Editing a minibinder against a Mut7-C RNase domain protein

The target was a bacterial Mut7-C RNase domain-containing protein.

Target sequence: MKFVVDFMCGRLARWMRILGYDTLYMRDTDRGKLIEVARKEGRIIITRDTHLPGTPGVKVFLLSSEFIREQLKEIRKNFPPAEMLTRCSLCNTPLEKVPKEKAKGNVPEYTYLTHDEFYYCPVCKKFYWEGTHCEFMREFLREVDSA

Starting binder: GEEEKEEEKKRKLRVVAEAEDIARKAQNGEIDDFDLLAIRLLDYLSFLGELKRARKAFKKWMDVQDLEEEEALKKILEYMKKVVKEIRKEVEKE

The two are predicted to dock like this:
């Protein structure tokens, strides 16, 4: 299940990548280009643009809220959960699990000392790990599931 | 024992120093990503055993998500500097 988020929703695009969704972000305001990417790659369009639903050949998810916390709840309610630490939050490139030794000197010292597993984006050249935000976000989403 | 207590204090002060360094980098414009800053803060607070403060930091991070990037960064950095300063004083008194 793959997504493309329109230019209005960049914060959501980043959060969807943190949550592990394959999510492109289209900075370009050209609606035709957004639709073309969605068709070509089989992506669900995430948008607040009320004119996009019903576009032939694409699936469109129309966000109800302009606020990120509510948008995250909408995503959780409508799509299967994804796996954190699988996508670069900056560029959507699949993360590579790497030997811990490669993270030495490239992550905060106490992060290195307290974690055994590290992930790497070869495009952004950034390291990722199971941070405290992961557990807090899971708690937040669990509350949505219970509502 | 007394020696374990002193080693724990030294370890905590090293974590605090690392947090202060990240905050300084953000103040100087070397870190301009407020999500990165918040994520780092949560880790430091958790490692220091400051779970209540970590939950409050997470709430703060969610509260700034709809702000402009520069304003969100300023708010996260202000909170980080405040809480890290408080923790340093508490650890130094132990």
């Amino acid at each position: 299940m793959k997504f493309v988020v329109d230019f209005m929703c960049g914060r959501l695009a980043r959060w969807m990548r943190i949550l592990g969704y394959d999510t492109l972000y289209m900075r370009d305001t050209d609606r035709g280009k957004l639709i073309e990417v969605a068709r070509k790659e089989g992506r669900i369009i995430i948008t607040r643009d009320t004119h996009l639903p019903g576009t032939p050949g694409v699936k469109v998810f129309l966000l109800s809220s302009e606020f990120i916390r509510e948008q995250l709840k909408e995503i959780r309610k409508n799509f299967p959960p994804a796996e954190m630490l699988t996508r670069c939050s900056l560029c959507n490139t699949p993360l590579e699990k790497v030997p811990k030794e490669k993270a030495k000197g490239n992550v905060p010292e106490y992060t290195y000392l307290t974690h055994d597993e590290f992930y790497y984006c070869p495009v952004c050249k950034k390291f990722y790990w199971e941070g405290t935000h992961c557990e807090f976000m899971r708690e937040f989403l669990r509350e949505v599931d219970s509502a | 024992g007394e020696e374990e207590k002193e080693e724990e204090k030294k370890r905590k002060l090293r974590v605090v120093a690392e947090a202060e360094d990240i905050a300084r980098k953000a103040q100087n414009g070397e870190i301009d990503d407020f999500d990165l800053l918040a994520i780092r803060l949560l880790d430091y607070l958790s490692f220091l055993g400051e779970l209540k403060r970590a939950r409050k930091a997470f709430k703060k991070w969610m509260d700034v998500q709809d702000l402009e990037e520069e304003e969100a960064l300023k708010k996260i950095l202000e909170y980080m500097k405040k809480v890290v300063k408080e923790i340093r004083k508490e650890v130094e008194k132990e």

All structures and effects on binding described here were computed, and none was measured.

The first step made D43L and F58Y in the starting design, which served as the template, and was predicted to weaken binding. In the binder's second helix, Asp43 had hydrogen-bonded to target Trp129 and Thr132; leucine cannot make such bonds and only grazed the surface. In the third helix, Tyr58 kept the contact with target Phe136 but lost Met137. Either loss could have mattered, and neither edit was kept.

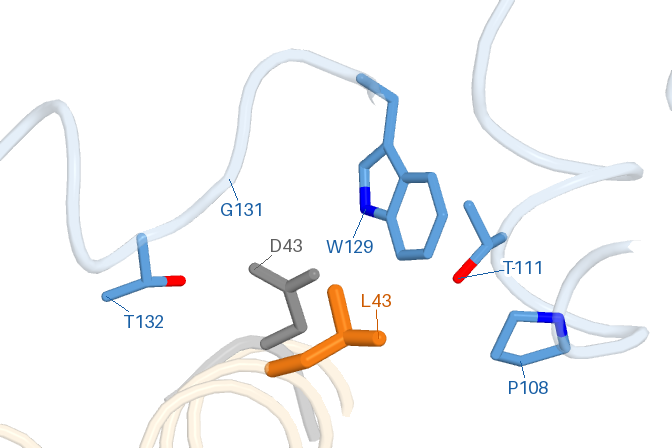
D43L, with the old side chain gray, the new one orange, and target residues including Trp129 and Thr132 blue. These views use one predicted model apiece and draw its polar contacts as dashes; the discussion ignores those that don't recur across predictions.

A54S and Q65E, both in the third helix, were expected to make little difference, so the template stood. Serine lay against target Phe136 as alanine had. Glu65 gave up the glutamine's hydrogen bonds to target Arg11 and Trp15, but new contacts elsewhere, including binder Phe58 against Trp15, may have compensated.

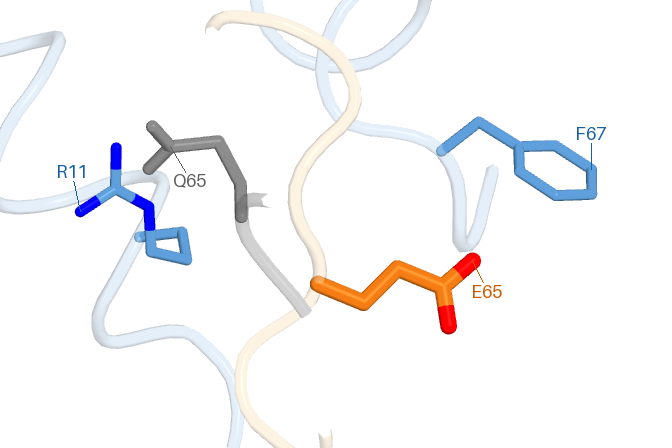
Q65E near target Arg11 and Phe67, with the old binder laid onto the new pose.

The next pair, D21R and W61L, was expected to hurt and was dropped. Position 21, in the first helix, had no steady target contact in either form. Trp61, in the third, had spanned target Trp15 and His133, whereas the smaller leucine reached only Trp15. This suggested that a broad ring suited the space between them.

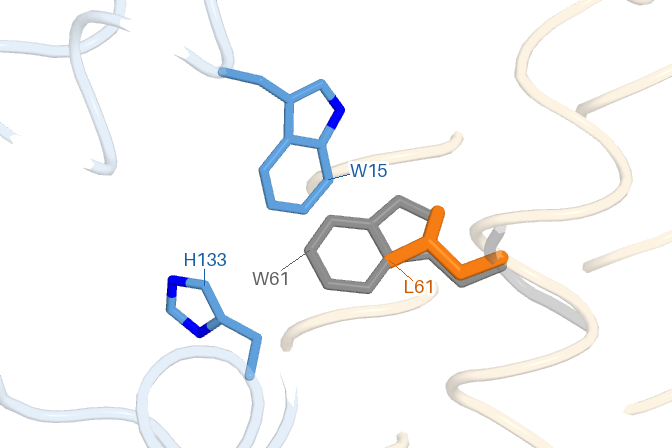
W61L beside target Trp15 and His133.

With L42F and D63Y, predicted binding weakened sharply, and the template was retained. Leu42 in the second helix had fitted against target Thr132, His133 and Phe136, but phenylalanine met only Thr132, perhaps because its rigid ring fitted poorly. In the third helix, Tyr63 still touched target Arg69 but lacked the charge for the aspartate's salt bridge.

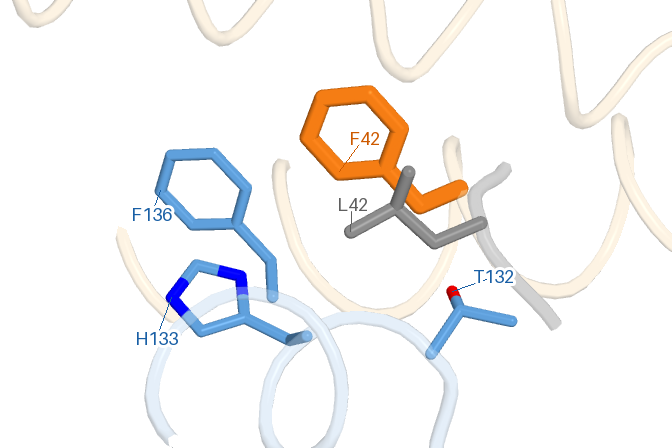
L42F with target Thr132, His133 and Phe136.

S46H and R55K left predicted binding about level and were not adopted. Histidine rested on target Thr132 from the second helix, as serine had. Lys55 in the third helix stayed against target Phe136 but lost the salt bridge to Glu139, which therefore seemed dispensable here.

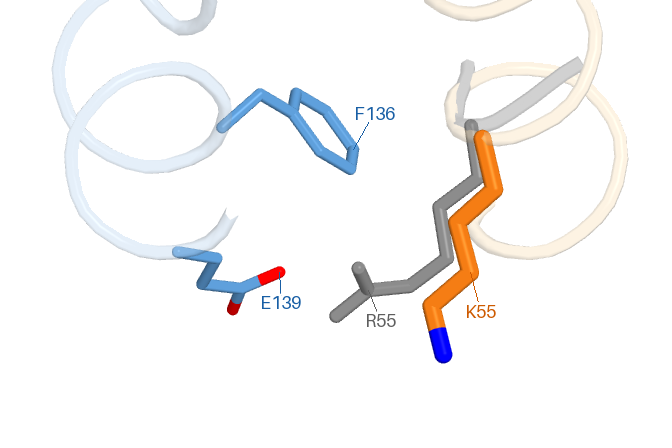
R55K beside target Phe136 and Glu139.

Combining V15P with F47Y was expected neither to help nor to hurt, and the template stayed. Pro15 in the first helix lost most of the valine's contact with target Tyr110, while Tyr47 in the second held that ring and also reached Thr114. Proline usually strains a helix, so a loss and a gain may have cancelled.

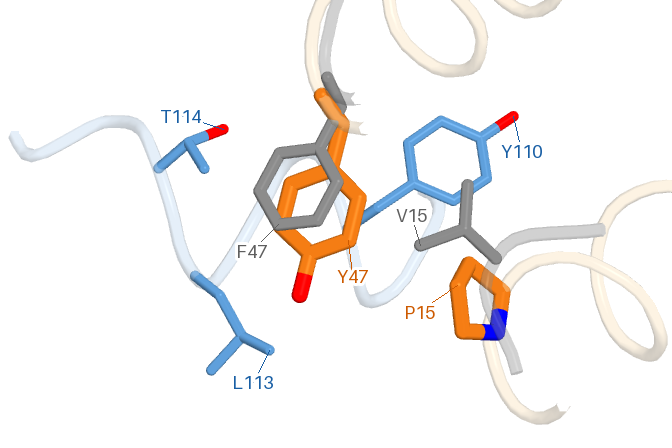
F47Y and V15P around target Tyr110, Leu113 and Thr114.

A54V with Q65Y was predicted to weaken binding greatly and was discarded. The edited residues' own contacts did not explain this: Val54 still met target Phe136, and Tyr65 engaged target Arg11, Trp15 and Ile68. Elsewhere, binder Leu42 lost target Phe136 and binder Phe58 lost target Met137. Added bulk at either edited site may have disturbed the wider fit.

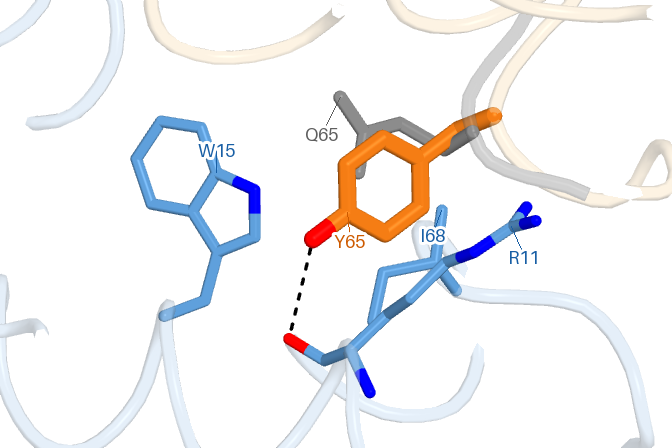
Q65Y among target Arg11, Trp15 and Ile68.

Two first-helix edits, V15I and E18D, had no clear predicted effect and were set aside. Isoleucine preserved the contact with target Tyr110. The shorter Asp18 lost a hydrogen bond to that residue's backbone but also withdrew from the like charge of target Glu109, plausibly an even trade.

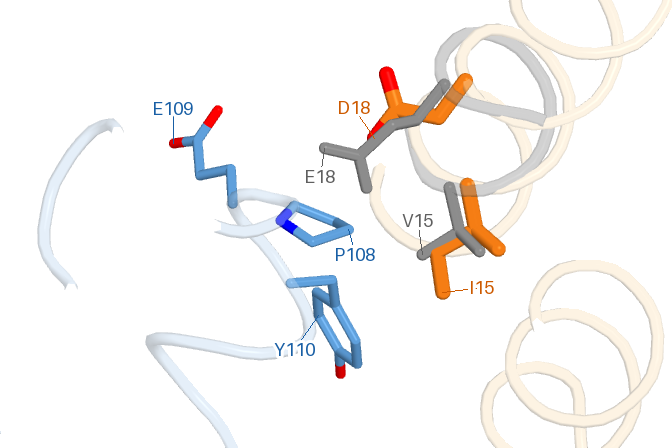
E18D and V15I near target Pro108, Glu109 and Tyr110.

D35A and L42Y, both in the second helix, were expected to hurt badly and were not kept. Alanine removed the salt bridges from Asp35 to target Arg11 and Arg14. Tyr42 only skimmed target Thr132 and His133 and no longer reached Phe136. Both aromatic replacements of Leu42 had now accompanied large setbacks, suggesting a site shaped for leucine, although neither was tried alone.

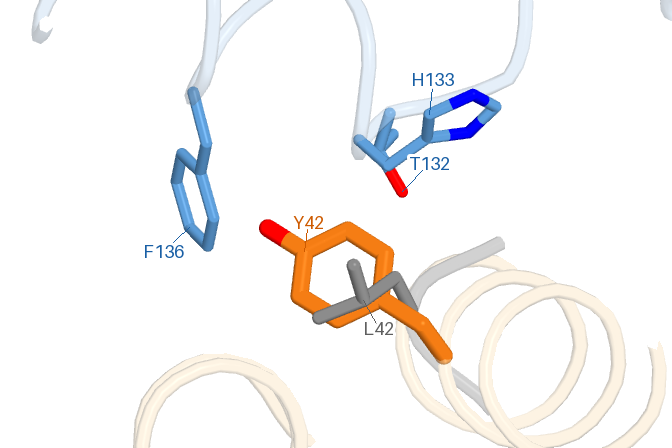
L42Y with target Thr132, His133 and Phe136.

Predicted binding hardly moved with R11K and E69L, so the template remained. The binder's Arg11, in the first helix, had leaned on target Tyr110, and lysine made no lasting contact. In the fourth helix, Leu69 gave up a salt bridge to the target's Arg11. Neither interaction appeared essential.

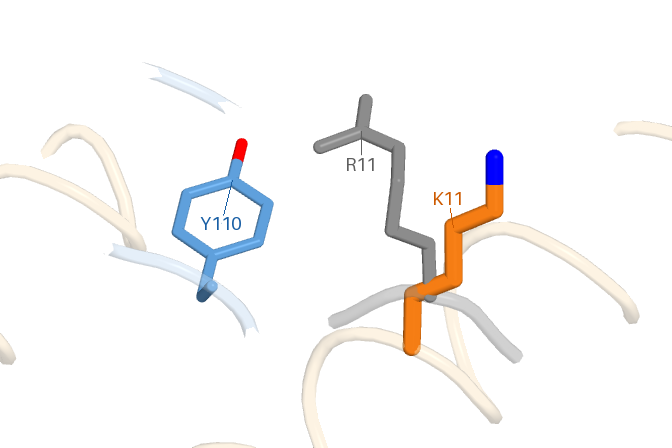
The binder's R11K edit near target Tyr110.

The step pairing R14K with D66E was predicted to be neutral and was not carried forward. Lys14 in the binder's first helix loosened a contact with target Tyr110. In the loop after the third helix, Glu66 reproduced the aspartate's contact with target Phe67 and its hydrogen bond to the Ile68 backbone, so either acid seemed to serve.

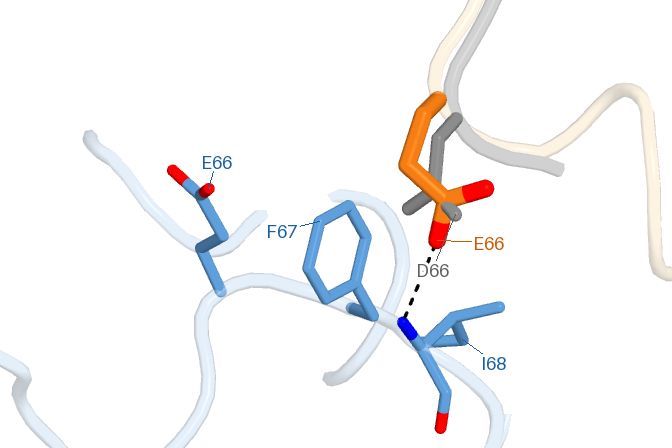
D66E beside target Glu66, Phe67 and Ile68.

R40Y and L51R were predicted to strengthen binding, and this design became the template. Tyr40 in the second helix lay against target Pro108 and Trp129, as arginine had, offering a flat aromatic face to those rings. In the third helix, Leu51 had lacked a steady partner, whereas Arg51 formed a salt bridge with target Glu135. The gain could have come from either edit or both.

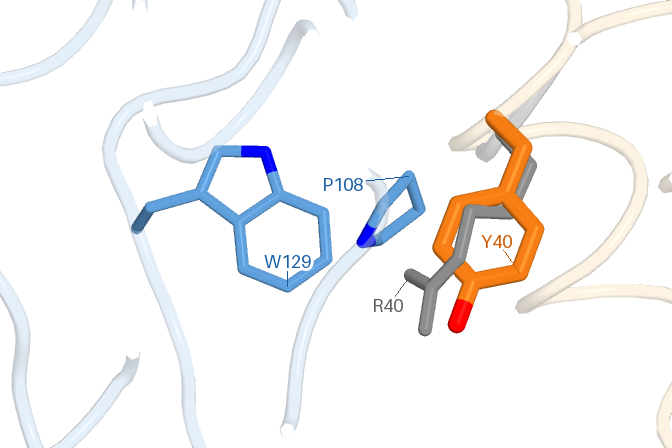
R40Y against target Pro108 and Trp129.

On that template, R14K and D35F were expected to help, and both were carried forward. Binder position 14 made no steady contact before or after. Phe35 exchanged the aspartate's salt bridges for packing against target Arg11, Arg14, Trp15 and Ile18. An aromatic ring can lie along arginine side chains while covering their nonpolar neighbours, so this patch may have favored burial over charge pairing. The earlier neutral step containing R14K supported that reading, though D35F was never tried alone.

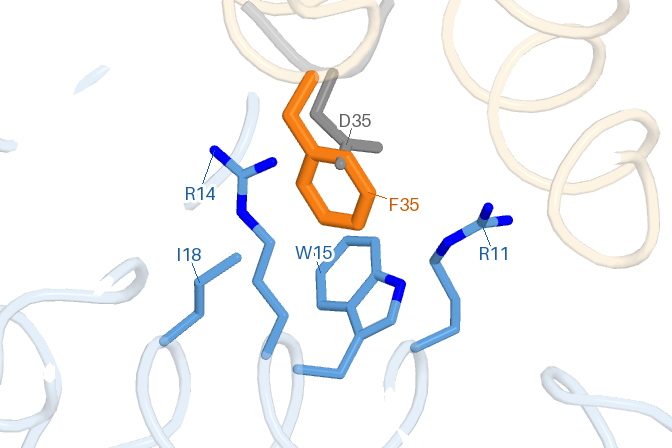
D35F among target Arg11, Arg14, Trp15 and Ile18.

Y44A and E69P made no appreciable difference to predicted binding, and the new template stood. Even alanine at position 44, in the second helix, touched target Tyr110, so the large ring seemed unnecessary. Pro69 lost the salt bridge to target Arg11, as leucine had earlier, again at no evident cost.

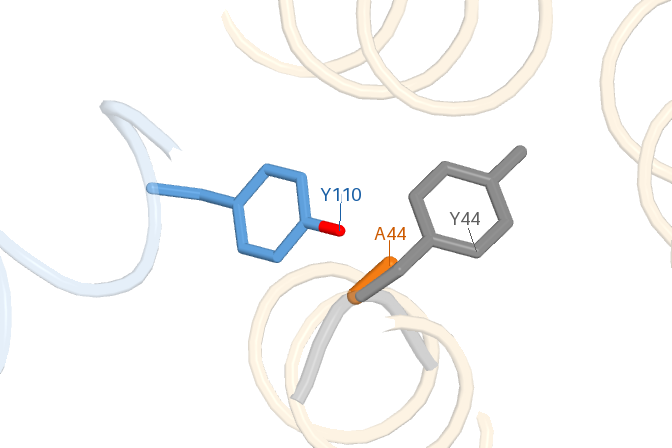
Y44A beside target Tyr110.

Together, D33A and M62Q were predicted to weaken binding severely and were rejected. Asp33, in the loop before the second helix, had formed a salt bridge with target Arg14 that alanine could not replace. Met62 in the third helix had nestled against target Trp15 and Met137, and the polar glutamine left both. The step could not separate the cost of lost charge from that of lost nonpolar contact.

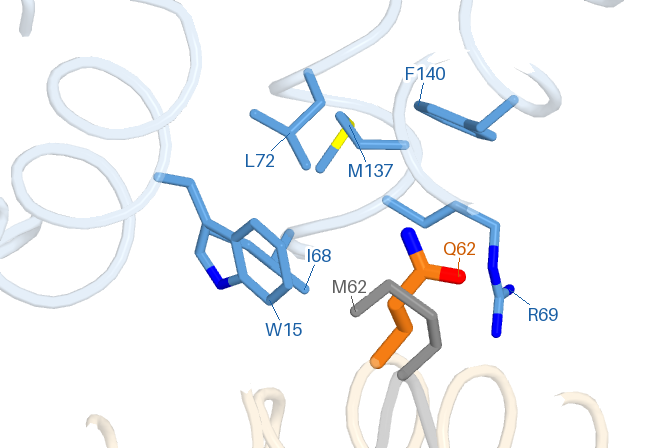
M62Q with target residues including Trp15, Met137 and Phe140.

Y44F with F47A was expected to leave binding much as it was, and the template was unchanged. Phe44 maintained contact with target Tyr110, while Ala47 scarcely reached that ring and lost target Thr114. A large side chain at position 47 appeared optional, at least with an aromatic residue at 44.

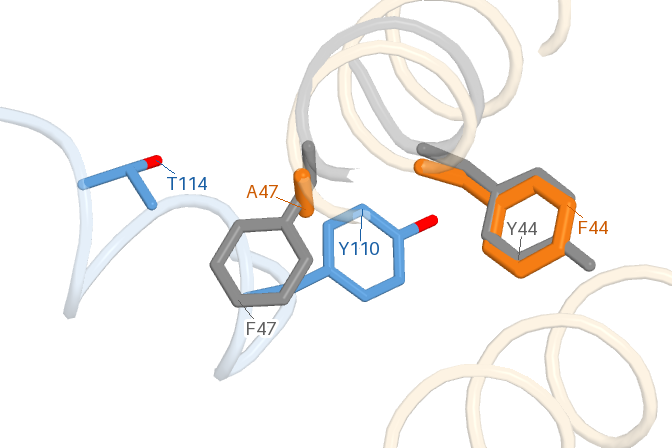
F47A and Y44F near target Tyr110 and Thr114.

A54G and V64G, both in the third helix, were expected to hurt and were left out. Gly54 lost most of the contact with target Phe136, while position 64 only brushed the target in either form. Binder Ile22 also parted from target Pro108 and Tyr110. Glycine's flexibility may have loosened the helix and shifted the binder.

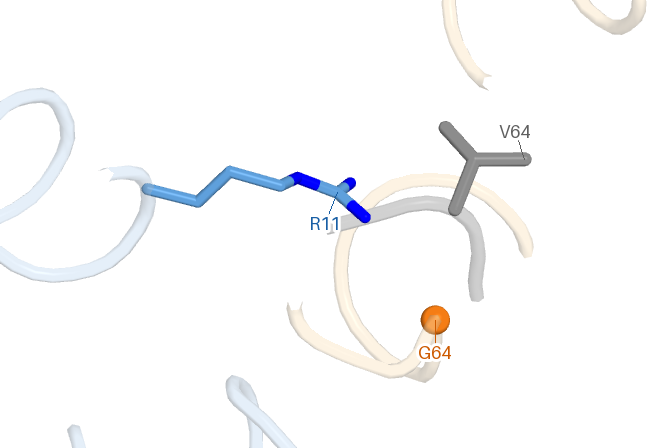
V64G near target Arg11, with the old binder laid onto the new pose.

The best design overall carried R14K, D35F, R40Y and L51R. It was predicted to bind more strongly than the starting design, and its interface was modelled with confidence.

Final binder: GEEEKEEEKKRKLKVVAEAEDIARKAQNGEIDDFFLLAIYLLDYLSFLGERKRARKAFKKWMDVQDLEEEEALKKILEYMKKVVKEIRKEVEKE

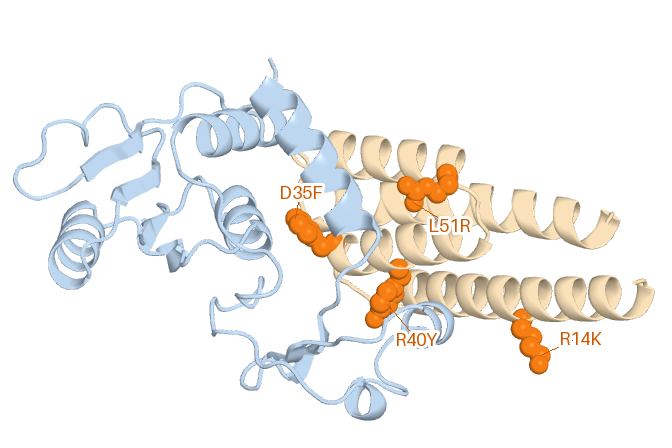
The whole final complex, with the target pale blue, the binder pale orange and side chains that differ from the start as orange spheres.

The predictions favored a binder with aromatic side chains at position 35, against target Arg11, Arg14, Trp15 and Ile18, and at position 40, against target Pro108 and Trp129, together with an arginine at 51 facing target Glu135. They also favored keeping the binder's nonpolar Leu42, Phe58, Trp61 and Met62 over the surface formed by target Trp15, His133, Phe136 and Met137, with a small alanine or serine at 54. The preferred designs retained Asp43 for hydrogen bonds around target Trp129 and Thr132, and Asp33 and Asp63 opposite target Arg14 and Arg69. Because the edits came in pairs, these individual assignments remained inferences.

Binder positions 11, 14, 15, 18, 44 and 47, around target Tyr110, tolerated change, as did 46, 55, 66 and 69. With the same caution about pairs, the predictions argued against aromatic rings at 42 or 65, leucine at 43 or 61, valine or glycine at 54, a polar residue at 62, and removal of the acids at 33 and 63.